Client: The target is an HP0268 domain-containing protein from Helicobacter: MKLVLAKNTRKSDAKSVELEDLYHEFSEDKRSIFYFAPTNAHKDMLKAVDFFKEKGHTAYLDEVRVSTDEKDFLYELHII

The starting nanobody is: QVQLVESGGGMVQPGGSLRLSCAASGFTLSNYAMSWVRRAPGKGPEWVSTILRVGSITSYADSVKGRFTISRDNAKNTLYLQMNSLKPEDTALYYCATLPSKRRPEPPHWGQGTQVTVSS

Folding the sequences together gives this model.
């Protein structure tokens, strides 16, 4: 399953990541917080939560604002 | 007990630079997305910049892009705004604030502000 990563502040194309690659970044690179574009379906974000739970981790999904506009958000996935 | 304290404001000539700081106490800054907001004389609040908990994701108002840089030092519980190429239009009281999220919907914490004045 592919998820679209959040863009950084530089002009770059949105990149996608496979869940297995995300797991390797978590387990090997010690990254615990990941951001995803609002274009991902919410159900796919919940599947990502379930993926990490099945591997024995706690995962929190949040919608975080990036400006004062409530419509301007990203998904935040925090894995512990 | 929860407090944000802005500093680093002052008077500067057009084209000058200032670095603002926002020191947090009573809470852990790294748990929050943070923003800078400014209020110019006779105007309402204007959003300036946001930084997420992971400091590589930032956003800026069009009026400050390329001139201002938001950053954070979570070990020091401090937020920064580097302001370069300052213009008279940047004159304002600058505040730092927390941003809410769906899981953290509480009202934002605000500082008292630090004055920036850009004039000849």
């Amino acid at each position: 399953m592919k998820l679209v990563l959040a863009k950084n502040t530089r002009k770059s194309d949105a990149k996608s990541v496979e869940l297995e690659d995300l797991y390797h970044e978590f387990s090997e690179d010690k990254r615990s917080i990941f951001y995803f574009a609002p274009t991902n379906a919410h159900k796919d974000m919940l599947k990502a939560v379930d993926f990490f739970k099945e591997k024995g981790h706690t995962a929190y999904l949040d919608e975080v604002r990036v400006s004062t506009d409530e419509k301007d958000f990203l998904y935040e996935l925090h894995i512990i | 007990q929860v407090q944000l304290v802005e500093s680093g404001g002052g008077m500067v000539q057009p084209g000058g630079s200032l670095r603002l700081s926002c020191a947090a106490s009573g809470f852990t800054l790294s748990n929050y997305a943070m923003s800078w907001v400014r209020r110019a004389p006779g105007k309402g609040p204007e959003w300036v910049s946001t930084i997420l908990r992971v400091g590589s994701i930032t956003s800026y108002a069009d009026s400050v892009k390329g001139r201002f840089t938001i950053s954070r030092d979570n070990a020091k519980n401090t937020l920064y705004l580097q302001m370069n190429s300052l213009k008279p239009e940047d004159t304002a009281l600058y505040y730092c604030a927390t941003l809410p999220s769906k899981r953290r919907p509480e009202p934002p914490h605000w500082g008292q502000g630090t004055q920036v004045t850009v004039s000849s």

With each chain numbered sequentially, where do they meet?

Consultant: The binder's CDR2 lies against target Ile33, Tyr35, Val66 and Glu76. Its CDR3 follows the target strand from Asp62 to Arg65, and its framework Trp47 rests on target loop residues Ser67 and Thr68. All the structures and binding effects we discuss are computed, not measured.

Client: Is Lys102Asp in the binder's CDR3 an upgrade?

Consultant: No, a predicted downgrade. Lysine forms a salt bridge with target Glu63. Aspartate keeps the backbone hydrogen bonds but puts a negative charge beside target Asp62 and Glu63, probably turning attraction into repulsion.

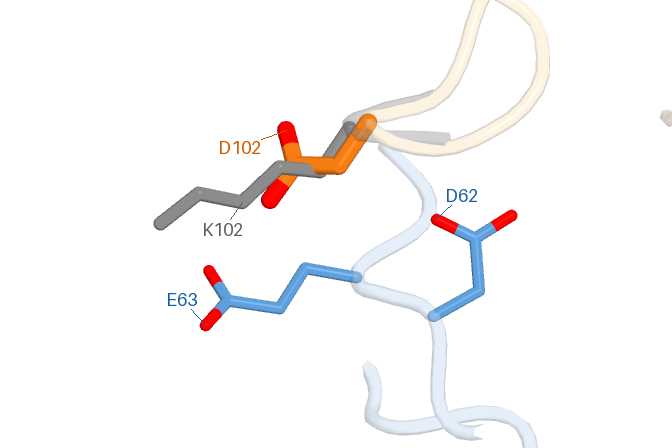
Lys102Asp, with the old side chain gray, the new one orange, and target Asp62 and Glu63 blue. In every panel, a dashed line is a polar contact in that particular model; the text goes by what most predictions agree on, which may be fewer bonds.

Client: Is Ala33Trp + Val54Leu + Pro100Glu better, worse or the same as the starting design?

Consultant: Far worse, by prediction. Originally, CDR1's Ala33 grazes target Arg65, CDR2's Val54 touches target Ile33 and Tyr35, and CDR3's Pro100 rests on that same arginine. The mutant cannot be placed reliably, so its contacts offer no explanation, and no single mutation can be blamed.

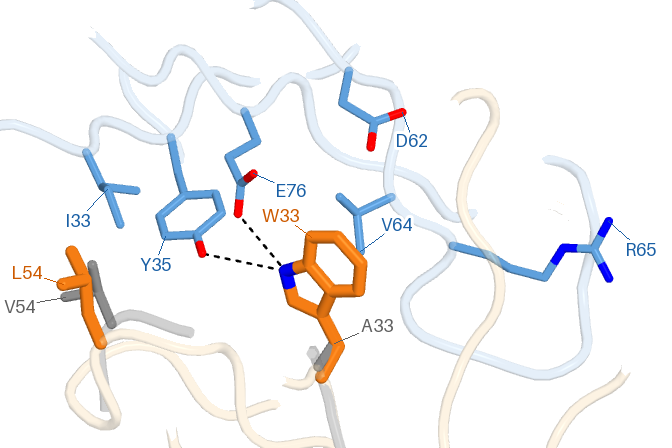
Ala33Trp and Val54Leu with target Ile33, Tyr35 and Arg65.

Client: Would Ser59Tyr + Pro100Gly + Ser101His leave binding unaffected?

Consultant: No, predicted binding rises, making this the best design so far. In CDR2, Ser59 hydrogen-bonds to the backbone of target Val66; tyrosine reaches the backbone of target Lys7 instead and lies against target Val66 and Leu74.

In CDR3, Gly100 makes a backbone hydrogen bond with target Arg65, where proline, which lacks an amide hydrogen, only makes contact. His101 gives up serine's hydrogen bond to target Asp62 and lies along target residues 62 to 64. Added burial and backbone pairing may both help, but the mutations arrive together and all carry forward.

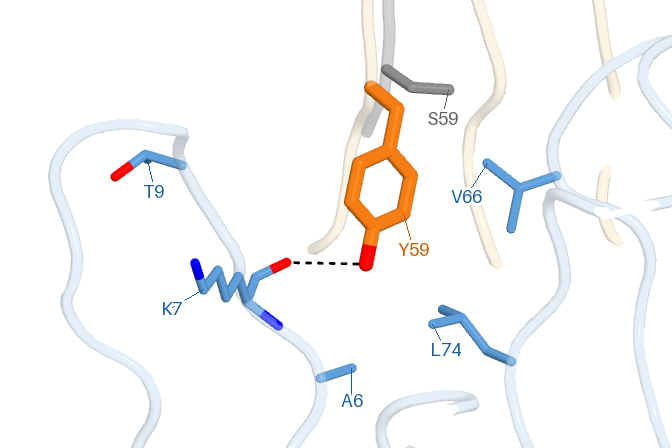
Ser59Tyr with target Lys7, Val66 and Leu74.

Client: Is adding Leu99His an upgrade?

Consultant: No, a computed downgrade. CDR3's Leu99 touches target Ser67. Histidine spreads across target Arg65 to Ser67 and hydrogen-bonds to the Arg65 backbone, but binder Gly100 loses its own bond there, and binder Arg103 loses a salt bridge with target Glu63. The new contacts may displace more useful ones.

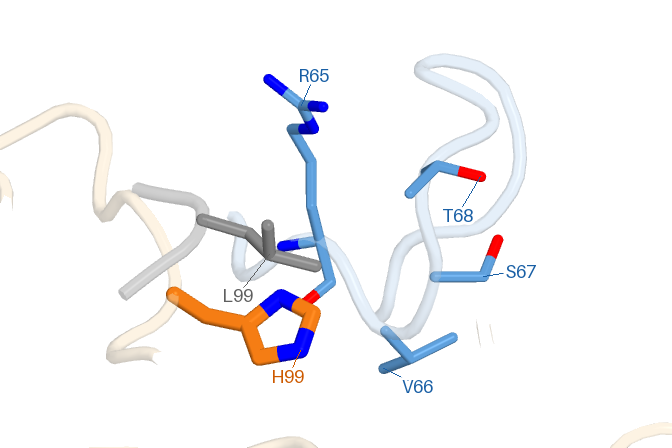
Leu99His with target Arg65, Val66 and Ser67.

Client: How does Leu52Phe compare with the best design so far?

Consultant: Better in the predictions, so it carries forward. In this design, CDR2's Leu52 touches only target Tyr35, while phenylalanine also reaches target Val64, Val66 and Leu74. The larger ring seems to fill out a hydrophobic patch. Binder Thr58 also gains a backbone hydrogen bond with target Asn8.

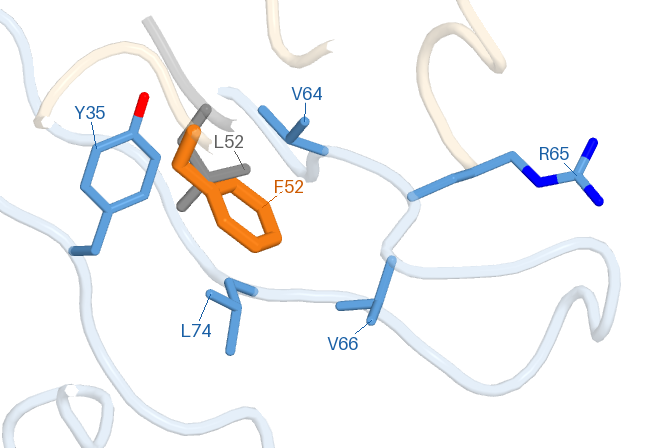
Leu52Phe with target Tyr35, Val64, Val66 and Leu74.

Client: Is it true that Leu99Tyr + Lys102Ile + Arg104Lys, all in CDR3, would leave binding unaffected?

Consultant: No, binding is expected to drop. Tyr99 adds contact with target Arg65 and Thr68, and Ile102 also reaches that arginine. However, binder Arg104's salt bridge with target Asp62 disappears, as does binder Gly100's backbone bond. Those losses may outweigh the extra packing, though the mutations' effects cannot be separated.

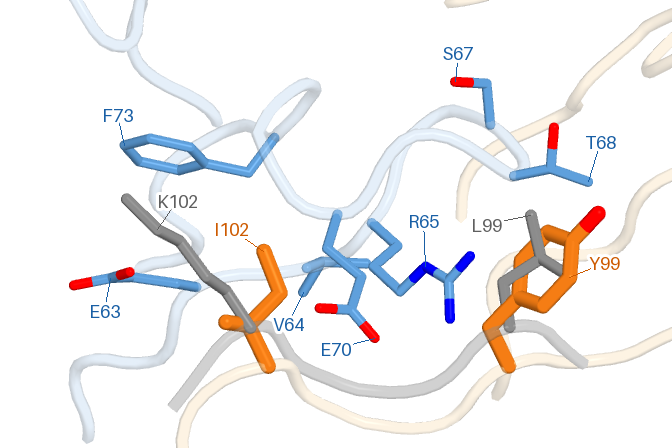
Lys102Ile and Leu99Tyr with target Glu63, Arg65, Ser67, Thr68 and Phe73.

Client: Is Arg53Tyr an upgrade?

Consultant: No, a large predicted downgrade. CDR2's Arg53 touches target Ile33, makes a backbone hydrogen bond to target Tyr35 and pairs with target Glu76. Tyrosine rests on the first two but loses the bond and the salt bridge. Binder Arg104 picks up the glutamate, apparently without compensating.

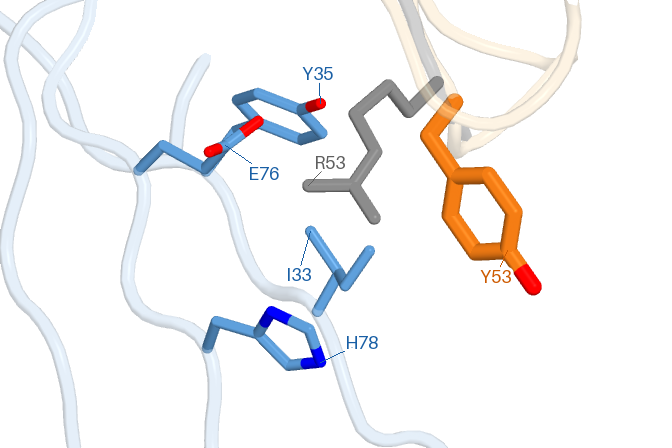
Arg53Tyr with target Ile33, Tyr35, Glu76 and His78.

Client: Is the Ile57Leu mutant better, worse or the same?

Consultant: Better, as modelled, and it becomes the best design so far. Either side chain at this CDR2 position lies against target Tyr35, and binder Thr58 actually loses its bond to target Asn8. Leucine's branching may fit more comfortably, but the contacts do not explain the gain.

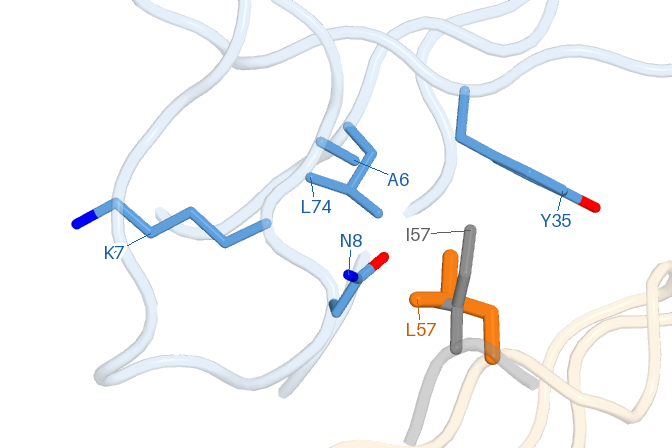
Ile57Leu with target Lys7, Asn8 and Tyr35.

Client: Would reverting with His101Ser leave binding unaffected?

Consultant: Yes, predicted binding is essentially unaffected, and His101 stays. Both residues touch target Val64, and serine regains its hydrogen bond to target Asp62. This suggests that the earlier triple mutant owes more to binder Tyr59, Gly100 or both.

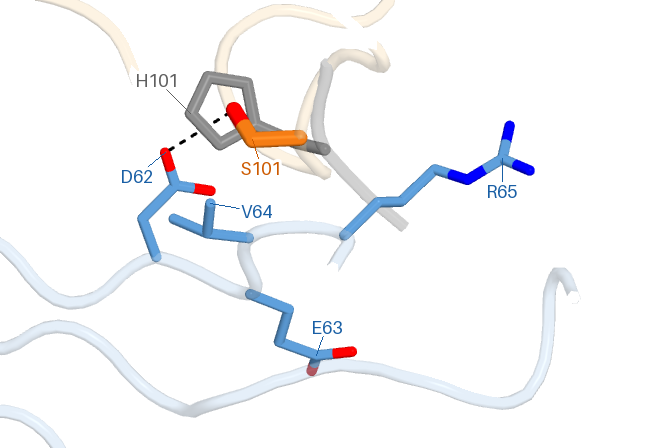
His101Ser with target Asp62 and Val64.

Client: Is Thr50Val + Arg53Thr + Tyr59Thr, all in CDR2, an upgrade?

Consultant: No, a steep computed downgrade, with no dependable binding arrangement. Valine lacks the hydroxyl that Thr50 offers the backbone of target Val66. Threonine can replace neither Arg53's charge beside target Glu76 nor Tyr59's long reach to target Lys7. Any of these could contribute.

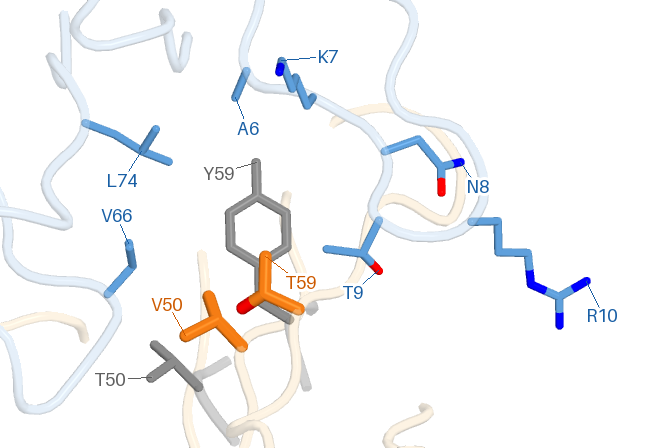
Tyr59Thr and Thr50Val with target Lys7, Thr9, Arg10, Val66 and Leu74.

Client: With binder Leu57 in place, is Arg53Tyr better, worse or the same?

Consultant: Far worse again, by prediction. Here the arginine also hydrogen-bonds to target His78, alongside its salt bridge with target Glu76. Tyrosine merely lies against target Ile33 and Tyr35, so aromatic packing seems a poor substitute for that polar network.

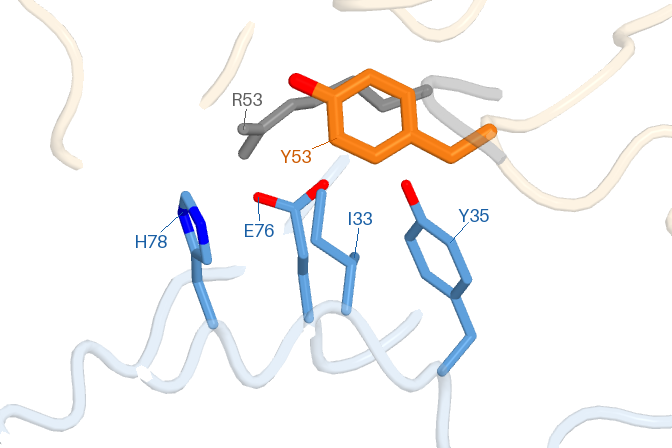
Arg53Tyr with target Ile33, Tyr35, Glu76 and His78.

Client: Would Phe52Val leave binding unchanged?

Consultant: No, modelled binding drops. Valine keeps target Tyr35 but no longer reaches target Val64, Val66 or Leu74. Like leucine, it is hydrophobic but appears too small to span the patch.

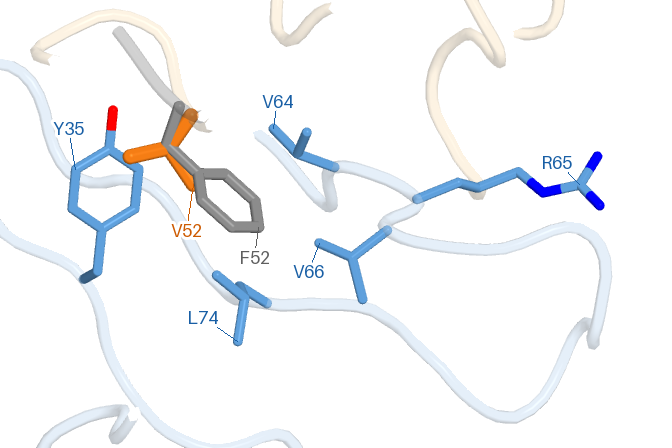
Phe52Val with target Tyr35, Val64, Val66 and Leu74.

Client: Is Phe52Tyr an upgrade?

Consultant: No, a large downgrade is predicted. Tyrosine keeps the ring's contacts and adds a hydrogen bond to the backbone of target Arg65. Yet binder Val37, Trp47 and Leu99 lose packing against target Thr68, Val66 and Ser67, respectively. Making room for the hydroxyl may disturb the fit along that loop.

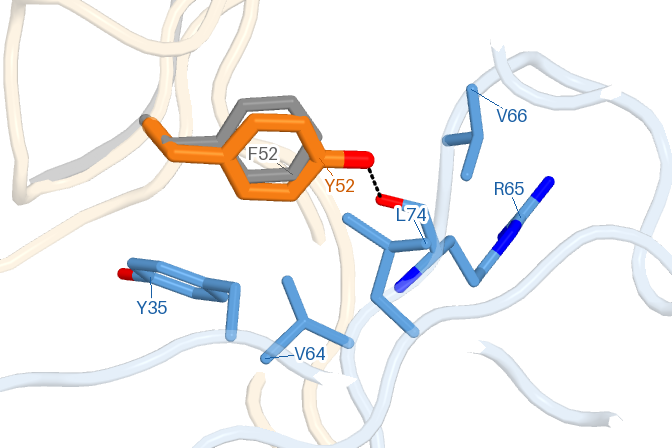
Phe52Tyr with target Tyr35, Val64, Arg65, Val66 and Leu74.

Client: Is Thr50Leu + Arg53Lys + Lys102Gln better, worse or the same as the best design so far?

Consultant: Far worse in the predictions, with no trustworthy complex to inspect. Leucine removes the hydroxyl that bonds to target Val66, lysine keeps a charge for target Glu76 but lacks arginine's broad hydrogen-bonding tip, and glutamine removes a positive charge beside target Glu63. Which matters most is unresolved.

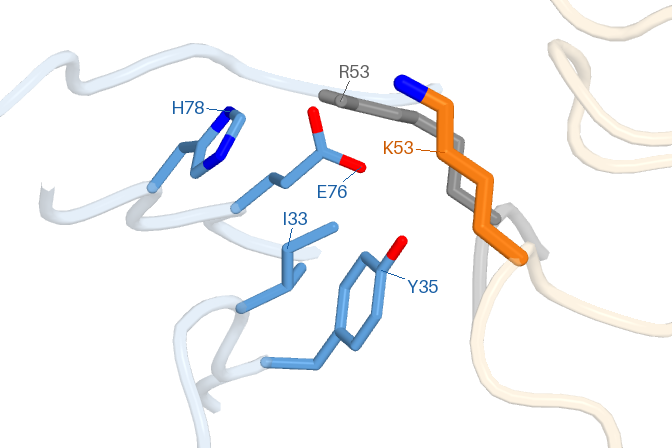
Arg53Lys with target Ile33, Tyr35, Glu76 and His78.

Client: Is it true that Leu57Asp would leave binding unaffected?

Consultant: No, expected binding drops sharply. Leucine sits against target Tyr35, which aspartate hardly reaches. The likely costs are lost hydrophobic contact and a charge, which prefers water, placed near an aromatic surface.

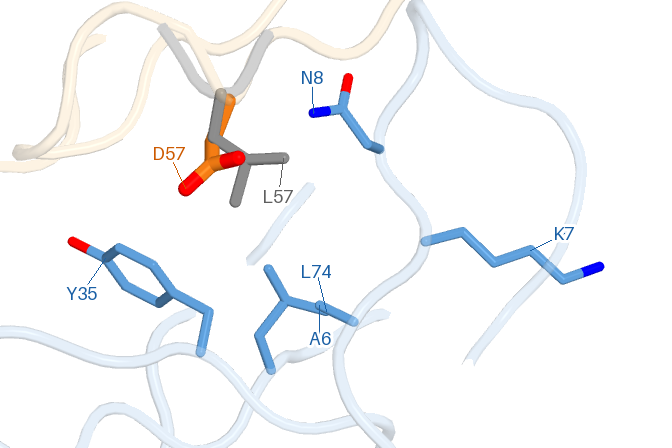
Leu57Asp with target Lys7, Asn8, Tyr35 and Leu74.

Client: Is Ser35Val in the binder's CDR1 an upgrade?

Consultant: No, a large computed downgrade. Serine only brushes target Val66, and valine makes no lasting target contact. However, binder Trp47 loses both its hydrogen bond and its packing with target Val66, and binder Val37 leaves target Thr68. The effect is probably indirect, with the branched side chain shifting its neighbours.

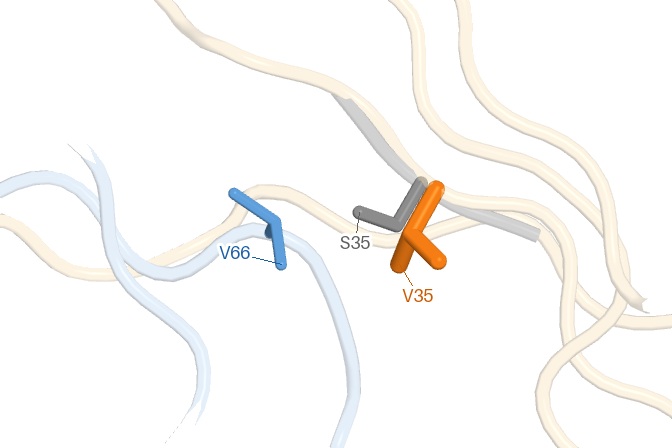
Ser35Val with target Val66.

Client: Which design comes out best overall?

Consultant: The one carrying Leu52Phe + Ile57Leu + Ser59Tyr + Pro100Gly + Ser101His. It is predicted to bind far better than the start, with a confidently modelled interface: QVQLVESGGGMVQPGGSLRLSCAASGFTLSNYAMSWVRRAPGKGPEWVSTIFRVGSLTYYADSVKGRFTISRDNAKNTLYLQMNSLKPEDTALYYCATLGHKRRPEPPHWGQGTQVTVSS

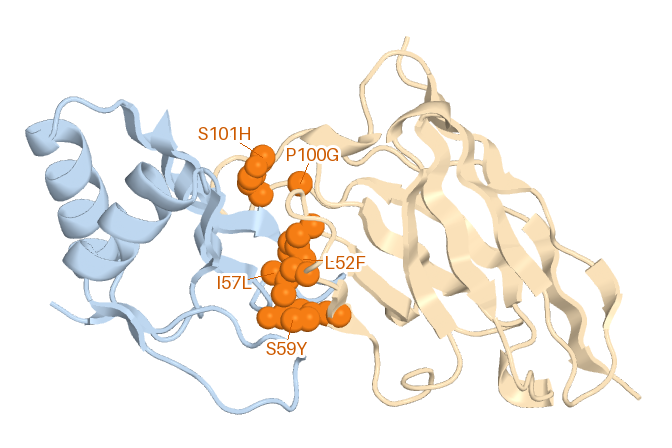
The final complex, with the target pale blue, the binder pale orange and side chains that differ from the start as orange spheres.

Client: What does this target want from a binder?

Consultant: The predictions favor a CDR2 that covers the hydrophobic surface of target Tyr35, Val64, Val66 and Leu74, with phenylalanine at binder position 52 and leucine at 57. They favor arginine at 53 to engage target Glu76 and His78. Binder Tyr59 reaches the target's Lys7 loop and binder Gly100 pairs with the backbone of target Arg65, though their support comes from a combined mutant.

Binder Trp47 and Thr50 hold the backbone of target Val66, apparently helped by a small serine at binder position 35. In CDR3, leucine is preferred at 99 and lysine at 102, while 101 accepts histidine or serine.

The predictions argue against aspartate at binder positions 57 or 102, tyrosine at 53, valine at 35, and a smaller or hydroxyl-bearing side chain at 52. They also disfavor extra hydrogen bonds that come at the expense of existing contacts along target Arg65 to Thr68.